The hard part of this site is that it asks for opposite things within a few ångströms. One stretch of the target is greasy and aromatic, with a tryptophan on a helix and more aromatic side chains on the neighboring strands. Set among those rings are two glutamates, whose negative charge needs an answer. Along the edge runs a polar tail, rich in hydrogen-bonding groups and ending in an acid. A binder has to bury oil, pair charge and satisfy polar groups with a few short loops.

The target is a bacterial cupin, a member of a large family built on a β-barrel fold, and the binder is a nanobody. All the structures here, and every verdict on binding, were computed; nothing was measured at the bench.

Target sequence: MSREAGPFHLDSTYFRLRPDASAQPLPVGESFWQELSSGALGDFHNEYLVTTHSFSENWPMWEMHPNGDEIVVLLSGSVDFILEKKTGNRVMPLRDCGGWVLVPSGMWHTAKVNAPSTMLFITAGEGTQHRQVDL
Starting nanobody: QVQLQESGGGLVQSGGSLRLSCAASRNSFILNIMGWYRQAPGNQRELVASITDGGSTNYVDSVKGRFTISRDIAENTVYLQMNSLNPEDTAVYYCKGEKYVLKGTLEYWGKGTQVTVSS

Folding the sequences together gives this model.
């Protein structure tokens, strides 16, 4: 079975990056996140998911990925990307298209959104945990 | 597909009590937040109470001390005990569920149940 080369668009197609260095396009329909959450798309063990998301408000939660790193890229807008640390949170401003950060495995993180923003994520998402942001 | 089903609404006299229930469809994933919203005619839908999967609760000021939200995590069900009801509590009550996904949330709404408090 030959693989389609595209073109693809991040609004309608994500990618699954497999351990063998292959990439699988994932169509993003209305049920994508429900299918992912239910396990219908598999467990993504040792895999990365390439996604995009747009935000106009601060994130309501912290996230943590225990089974791998995450790369976060600003495509448009303005955010303060925040890593939780015992000695005080580390704030990393992202202001320009192509600004990016590495989120190490196990690191709780969130974002404050200064303007409507679109970001690309490369996430080792197996076992992801969430925690509400305290006000 | 997660579906939320409310029950327990109805007509009650002022000062009375009702207990609302909302169950998520069988074999659904556990929702991170469940809660109750209400909408009286001519008003916007407003939060009444919410509860997280860790047990943290939030209430609108007008119901504090009178309403109690609780949930059964294993049954994916949320309850709202409503005491000391007054006519201003008359509204359609909606169950809401939220599931965290990567960088976002999925929201689910029930169809609502009518609560009418007579004087």
């Amino acid at each position: 079975m030959s693989r389609e080369a595209g073109p693809f668009h991040l609004d309608s197609t994500y990618f699954r990056l497999r351990p063998d260095a292959s990439a699988q396009p994932l169509p993003v329909g209305e049920s994508f996140w429900q299918e992912l959450s239910s396990g219908a798309l598999g467990d993504f063990h040792n895999e990365y998911l390439v996604t995009t998301h747009s935000f106009s408000e601060n994130w309501p939660m912290w996230e943590m990925h225990p089974n791998g790193d995450e790369i976060v890229v600003l495509l448009s807008g303005s955010v303060d990307f925040i890593l939780e640390k015992k000695t005080g949170n580390r704030v990393m401003p992202l202001r320009d298209c192509g600004g990016w950060v590495l989120v190490p495995s196990g690191m709780w993180h969130t974002a404050k959104v200064n303007a409507p923003s679109t970001m690309l994520f490369i996430t080792a998402g197996e076992g992801t945990q969430h925690r509400q942001v305290d006000l | 597909q997660v579906q939320l089903q409310e029950s327990g609404g109805g007509l009650v006299q002022s000062g009375g009590s009702l207990r609302l229930s909302c169950a998520a469809s069988r074999n659904s994933f556990i929702l991170n937040i469940m809660g109750w919203y209400r909408q009286a005619p001519g008003n916007q839908r407003e939060l009444v109470a919410s509860i997280t999967d860790g047990g943290s609760t939030n209430y609108v000021d007008s119901v504090k001390g009178r309403f109690t939200i609780s949930r059964d995590i294993a049954e994916n069900t949320v309850y709202l005990q409503m005491n000391s009801l007054n006519p201003e509590d008359t509204a359609v009550y909606y169950c809401k569920g939220e599931k965290y996904v990567l960088k976002g949330t999925l929201e689910y709404w029930g169809k609502g149940t009518q609560v009418t408090v007579s004087s």

Numbering runs straight along each chain as shown, so it won't match the usual antibody schemes. In the starting model, CDR3 did most of the work. The binder's K103 reached target acids E63 and E70, V101, L102 and L106 lay against target W33, and Y100 sat on M61 and H130. CDR1 added F29, near Q34 and S37.

The first candidate carried a single edit in CDR3, K99L, and it ranked worse than the starting design. K99 had made only slight contact with the target's S37, and the model couldn't place L99 with any confidence. Perhaps a greasy side chain simply had little to gain beside a polar serine. K99 stayed.

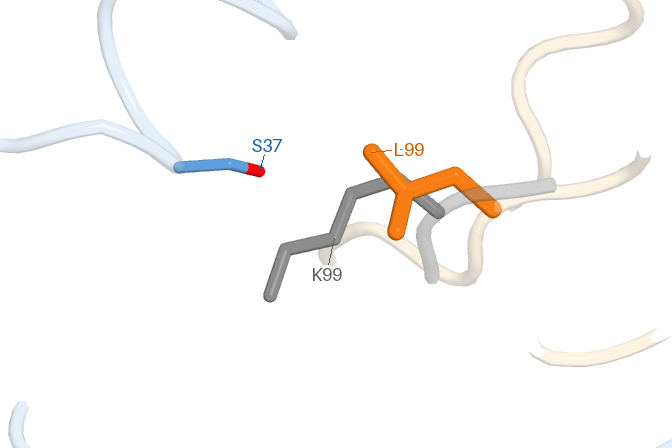
K99L in close-up, with the old side chain in gray, the new one in orange and target residue S37 in blue. Dashes in these pictures mark polar contacts in a single prediction; the text follows the consensus of the predictions, so the two can differ.

Next came L106I, near the end of CDR3. This candidate also ranked worse. L106 had been lying against W33 and Q34 on the target's helix, whereas I106 had no reliable position in the model. Leucine and isoleucine are about equally greasy and equal in size, so the contacts don't really explain the drop. The working design kept L106.

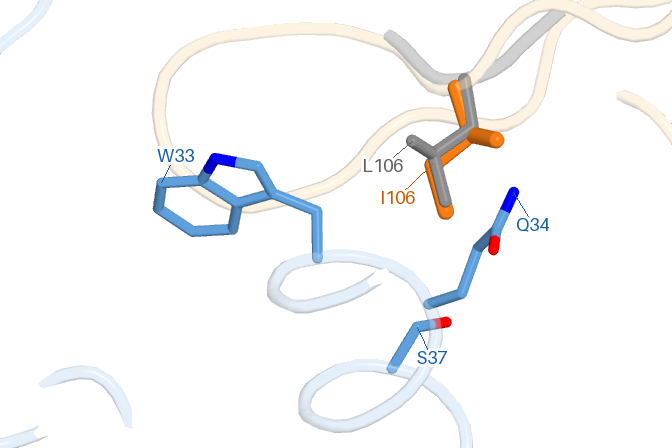
L106I in close-up, with target residues W33, Q34 and S37.

The next candidate paired G54E in CDR2 with G104V in CDR3, and it ranked better. Neither glycine had held a firm contact. V104 now packed against W33, while E54 came loosely near H130, R131 and Q132 on the tail. V101 also picked up L36 and S37, and the backbone hydrogen bond to H130 passed from V101 to L102. There were losses too: L102 let go of T123, and K103 lost its backbone bond to E63. A likely contributor is the extra greasy surface V104 offered the tryptophan, but the two edits weren't separated. Both were carried forward.

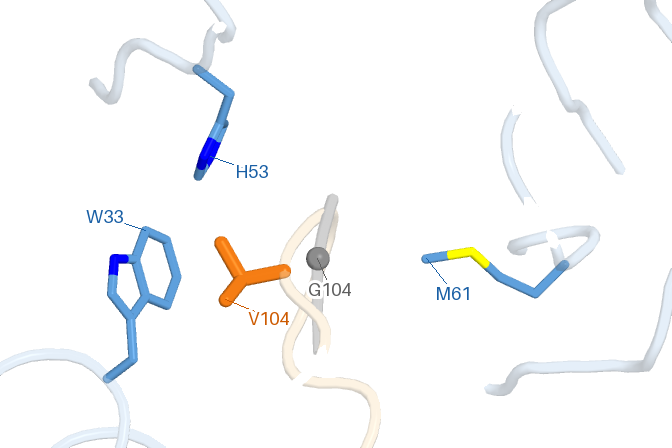
G104V in close-up, with target residues W33, H53 and M61.

V101T and L106F were then tried together on the new working design, and the candidate ranked far worse. V101 had been packed against W33, L36 and S37, and L106 against W33 and Q34. Neither replacement could be placed confidently. Threonine is more polar than valine, which may suit this greasy patch poorly, though phenylalanine's extra bulk could equally be to blame. Neither edit was kept.

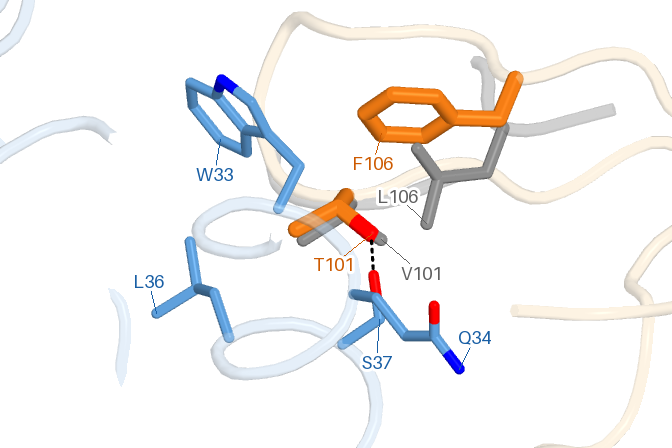
V101T and L106F in close-up, with target residues W33, Q34, L36 and S37.

Y108F, which strips one hydroxyl from the end of CDR3, ranked about the same as the working design. Y108 had only grazed the target's Q34, and F108 had no lasting contact at all. With so little interaction there to begin with, the hydroxyl probably had little to contribute. The edit was not adopted.

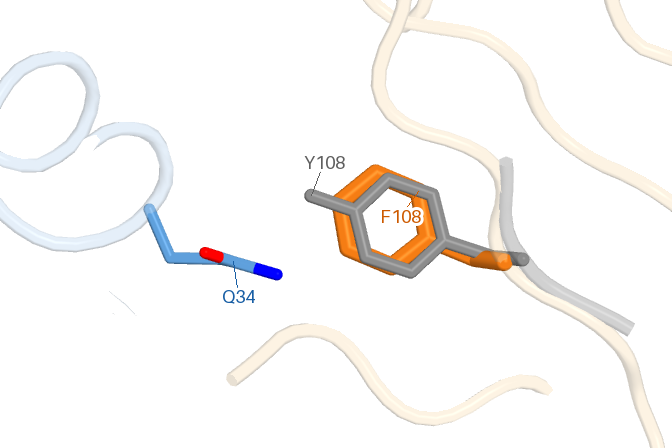
Y108F in close-up, with target residue Q34.

L102H was the next edit, and it made no real difference to the ranking. L102 had packed on W33 and T128, and its backbone bonded to H130. H102 kept W33 and that backbone bond, but exchanged T128 for T123. Histidine is more polar than leucine yet still aromatic, which may be why it could stay against the tryptophan. The working design kept leucine.

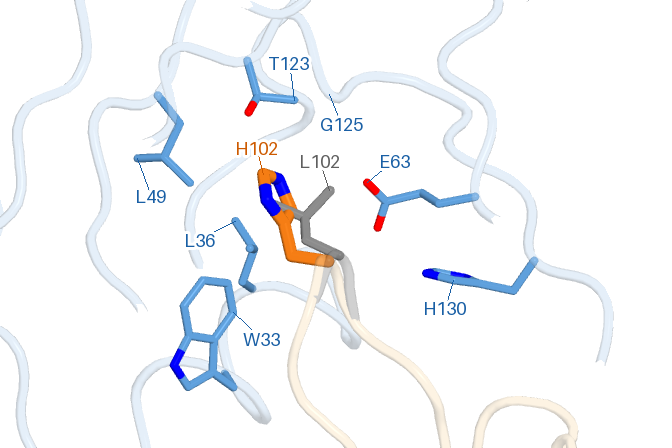
L102H in close-up, with target residues W33, L36, L49, E63, T123, G125 and H130.

K99R and L106I went in together, and the candidate came out level with the working design. R99 hydrogen-bonded to S37, which K99 had merely brushed. I106 lay on W33 and Q34 just as L106 had, so isoleucine could fill this spot in the altered loop. K99R keeps the positive charge, which may be part of why it was tolerated. Neither edit was carried on.

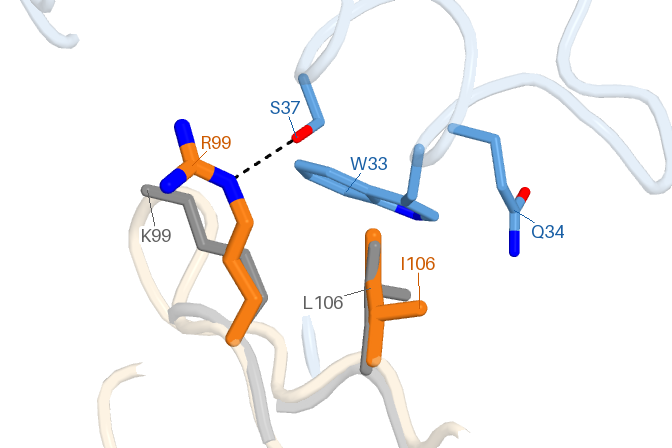
L106I and K99R in close-up, with target residues W33, Q34 and S37.

S56R in CDR2 and K103R in CDR3 made up the next candidate, which ranked better. S56 had touched nothing steadily; R56 formed a salt bridge with D134 at the end of the target. R103 kept the salt bridges to E63 and E70 and the packing on F55, W59 and F121. It gave up H53, but added a hydrogen bond to T123 and a backbone bond to E63. Nearby, N32's backbone bonded to Q132, E54 packed on Q132, and V104 reached H53. Both edits set positive charge against target acids, a plausible reason for the gain, though their shares can't be divided. Both joined the working design.

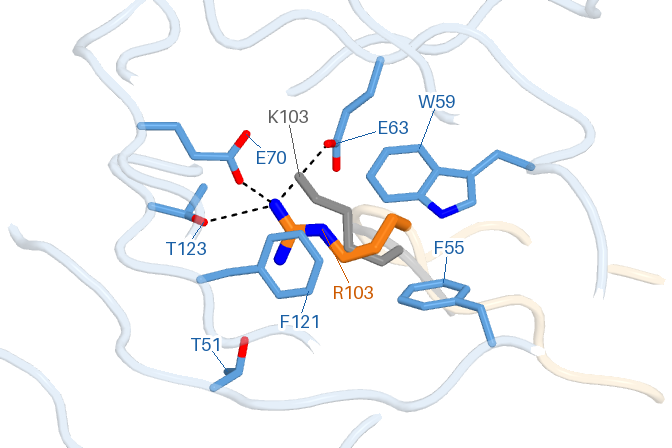
K103R in close-up, with target residues T51, F55, W59, E63, E70, F121 and T123.

I33V and E54Q followed as a pair, and the ranking barely moved. V33 brushed Q132 just as I33 had. Q54, however, lost steady contact with the target, giving up E54's packing on Q132 and its hydrogen bond to that residue's backbone. N32's backbone bond to Q132 vanished as well. The contacts don't explain why those losses cost nothing in the prediction. The pair was set aside.

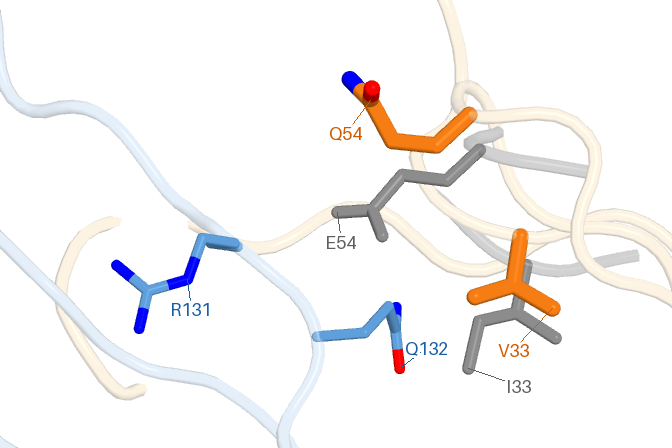
E54Q and I33V in close-up, with target residues R131 and Q132.

The next candidate combined K99R with R103K, returning position 103 to lysine, and it ranked worse. R99 still only brushed S37. K103 held both salt bridges and regained H53 along with a hydrogen bond to H65, but it lost the bond to T123 and the backbone bond to E63. The contacts of N32 and E54 with Q132 went too. Lysine matches arginine's charge but has fewer groups for hydrogen bonding, which may account for part of the drop. R103 and K99 both stayed.

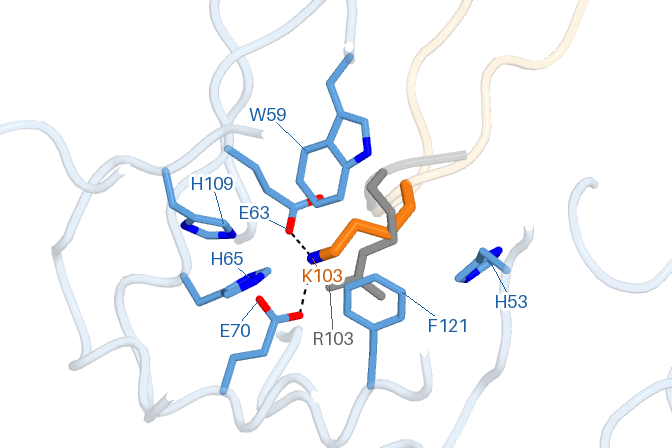
R103K in close-up, with target residues H53, W59, E63, H65, E70, H109 and F121.

K99L came back alongside Y100T, and this candidate ranked worse. Y100 had covered P60, M61, H130 and Q132 and hydrogen-bonded to Q132; T100 kept only M61 and H130. L99 grazed S37, much as K99 did. F29 gained S37 and S38, and N32 gained M61, but the bonds from N32 and E54 to Q132 were gone. Threonine is much smaller than tyrosine and has no ring, so reduced coverage is a reasonable suspicion, with K99L possibly adding to the cost. Neither edit was retained.

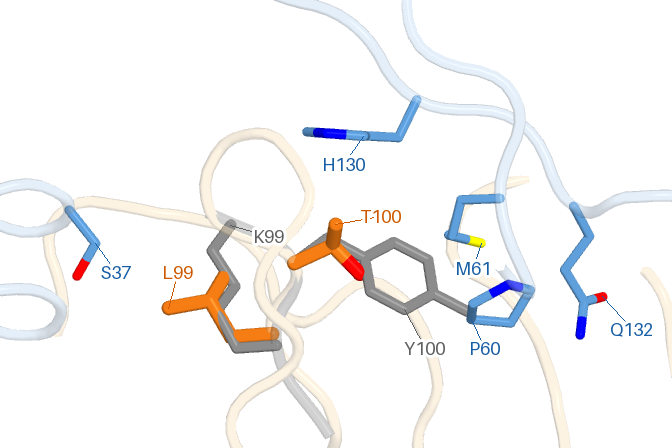
Y100T and K99L in close-up, with target residues S37, P60, M61, H130 and Q132.

Y100E and L102N were tested together next. The candidate ranked far worse, and neither new side chain had a dependable position. Y100 had been spread over P60, M61, H130 and Q132, while L102 packed on T128 and bonded to H130 through its backbone. Putting a negative charge where an aromatic ring had sat on proline and methionine is a likely problem, but L102N can't be cleared. The working design was left alone.

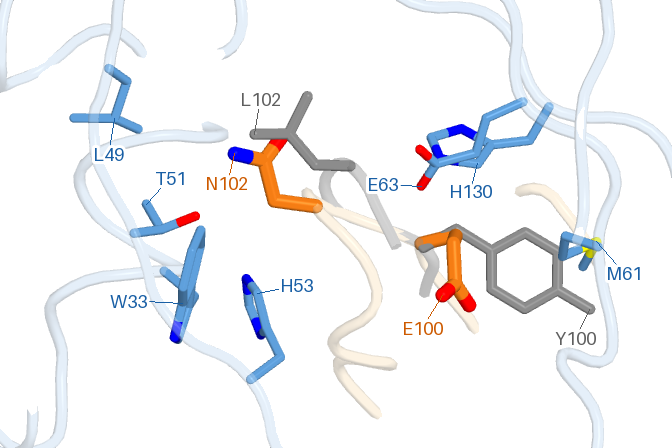
L102N and Y100E in close-up, with target residues W33, L49, T51, H53, M61, E63 and H130.

T105I was a lone edit in CDR3, and it ranked better. T105 had come only slightly near P60 and M61, whereas I105 packed properly on P60. Isoleucine is larger and greasier than threonine, which probably suits the proline. Since nothing else changed, the predicted gain belongs to this edit, and I105 was carried forward.

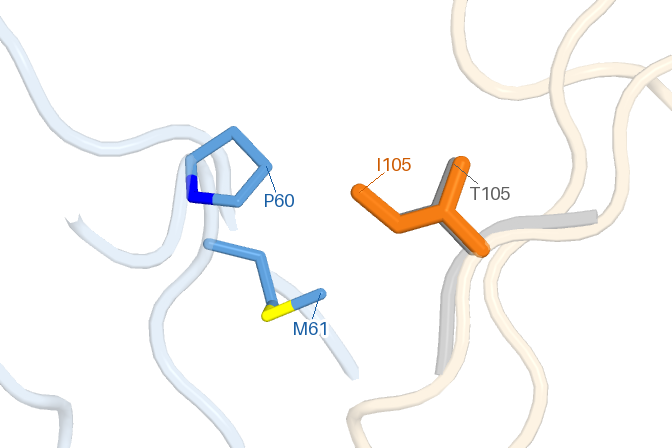
T105I in close-up, with target residues P60 and M61.

D53S and K99T formed the next candidate, which ranked worse. D53 had hydrogen-bonded to Q132, and S53 made no steady contact. T99 lost even the light touch on S37. The contacts of N32 and E54 with Q132 disappeared too. Serine is shorter and uncharged, so it may not replace aspartate here, but K99T went in at the same time and could share the blame. Both edits were dropped.

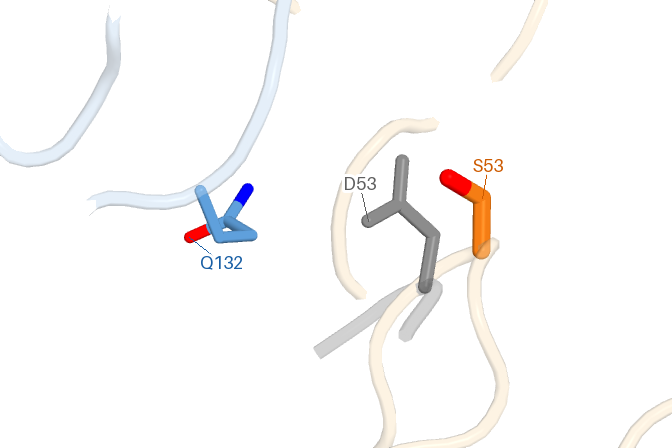
D53S in close-up, with target residue Q132.

N32Y and V104W then came as a pair, and the candidate ranked far worse. W104 packed on W33 and H53, the same two residues V104 had used. Y32 moved onto M61 and lost its backbone bond to Q132. K99 gained a hydrogen bond to S37 and R103 gained H53, yet D53 and E54 both let go of Q132. Two much larger side chains may have crowded the tail contacts, though the model doesn't show which one mattered. N32 and V104 remained.

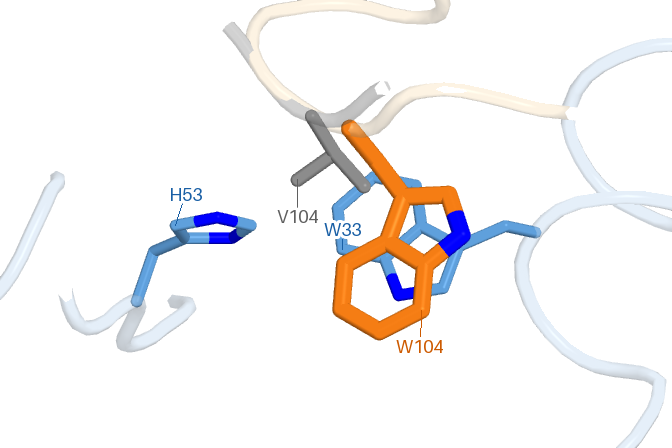
V104W in close-up, with target residues W33 and H53.

D53N and Y100N were tried together, and this candidate ranked worse. N53 lost D53's hydrogen bond to Q132. N100 held M61 and H130 but gave up P60 and Q132, and the bonds from N32 and E54 to Q132 went as well. Asparagine is smaller than tyrosine and lacks its ring, a probable handicap at 100, while the share due to D53N is unclear. The working design kept D53 and Y100.

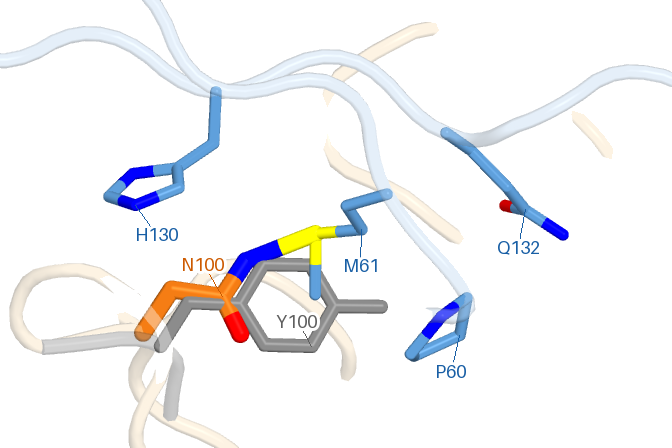
Y100N in close-up, with target residues P60, M61, H130 and Q132.

F29P and I33V, both in CDR1, made up the last candidate, and it ranked better. F29 had only skimmed S37, and P29 touched nothing steadily. V33 brushed Q132 as I33 had. The contacts offer no explanation for the gain, and the edits weren't tested apart. Both were kept.

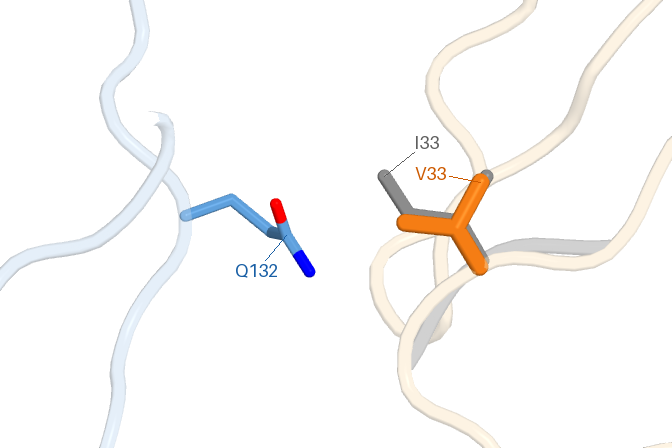
I33V in close-up, with target residue Q132.

That last candidate was the best overall, and it ranked far better than the starting design. It carries F29P, I33V, G54E, S56R, K103R, G104V and T105I.

Final sequence: QVQLQESGGGLVQSGGSLRLSCAASRNSPILNVMGWYRQAPGNQRELVASITDEGRTNYVDSVKGRFTISRDIAENTVYLQMNSLNPEDTAVYYCKGEKYVLRVILEYWGKGTQVTVSS

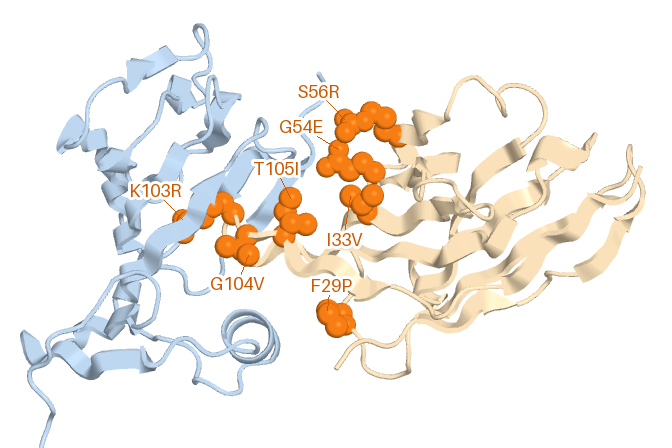
The whole final complex, with the target in pale blue, the binder in pale orange and the side chains that differ from the start as orange spheres.

So what does this target want from a binder? The predictions favor a positive charge at 103 facing E63 and E70, with arginine looking better than lysine, although 103 never changed alone. They favor greasy side chains around it. I105 on P60 is the clearest case, V104 on W33 and H53 is a probable one, and V101 belongs against W33, L36 and S37. At 104, more bulk is a risk. Position 102 seems more forgiving, since histidine held level with leucine. Leucine is the safer choice at 106, because isoleucine gave mixed results.

Position 100 wants a large aromatic that can also hydrogen-bond. Tyrosine does both, and every candidate that replaced it with something smaller or negatively charged ranked worse, always with a second edit present. For the tail, keep D53 and N32, which bond to Q132, and consider R56, which reaches the last two residues of the target. E54 is less certain: it bonds to the backbone of Q132 but sits close to D134, another negative charge, and glutamine did about as well. At 99, keep lysine or perhaps arginine, and avoid leucine.

The main things to avoid are a negative charge at 100, lost tyrosine coverage there, and changes that loosen the loops' hold on Q132, though that hold alone didn't decide every ranking.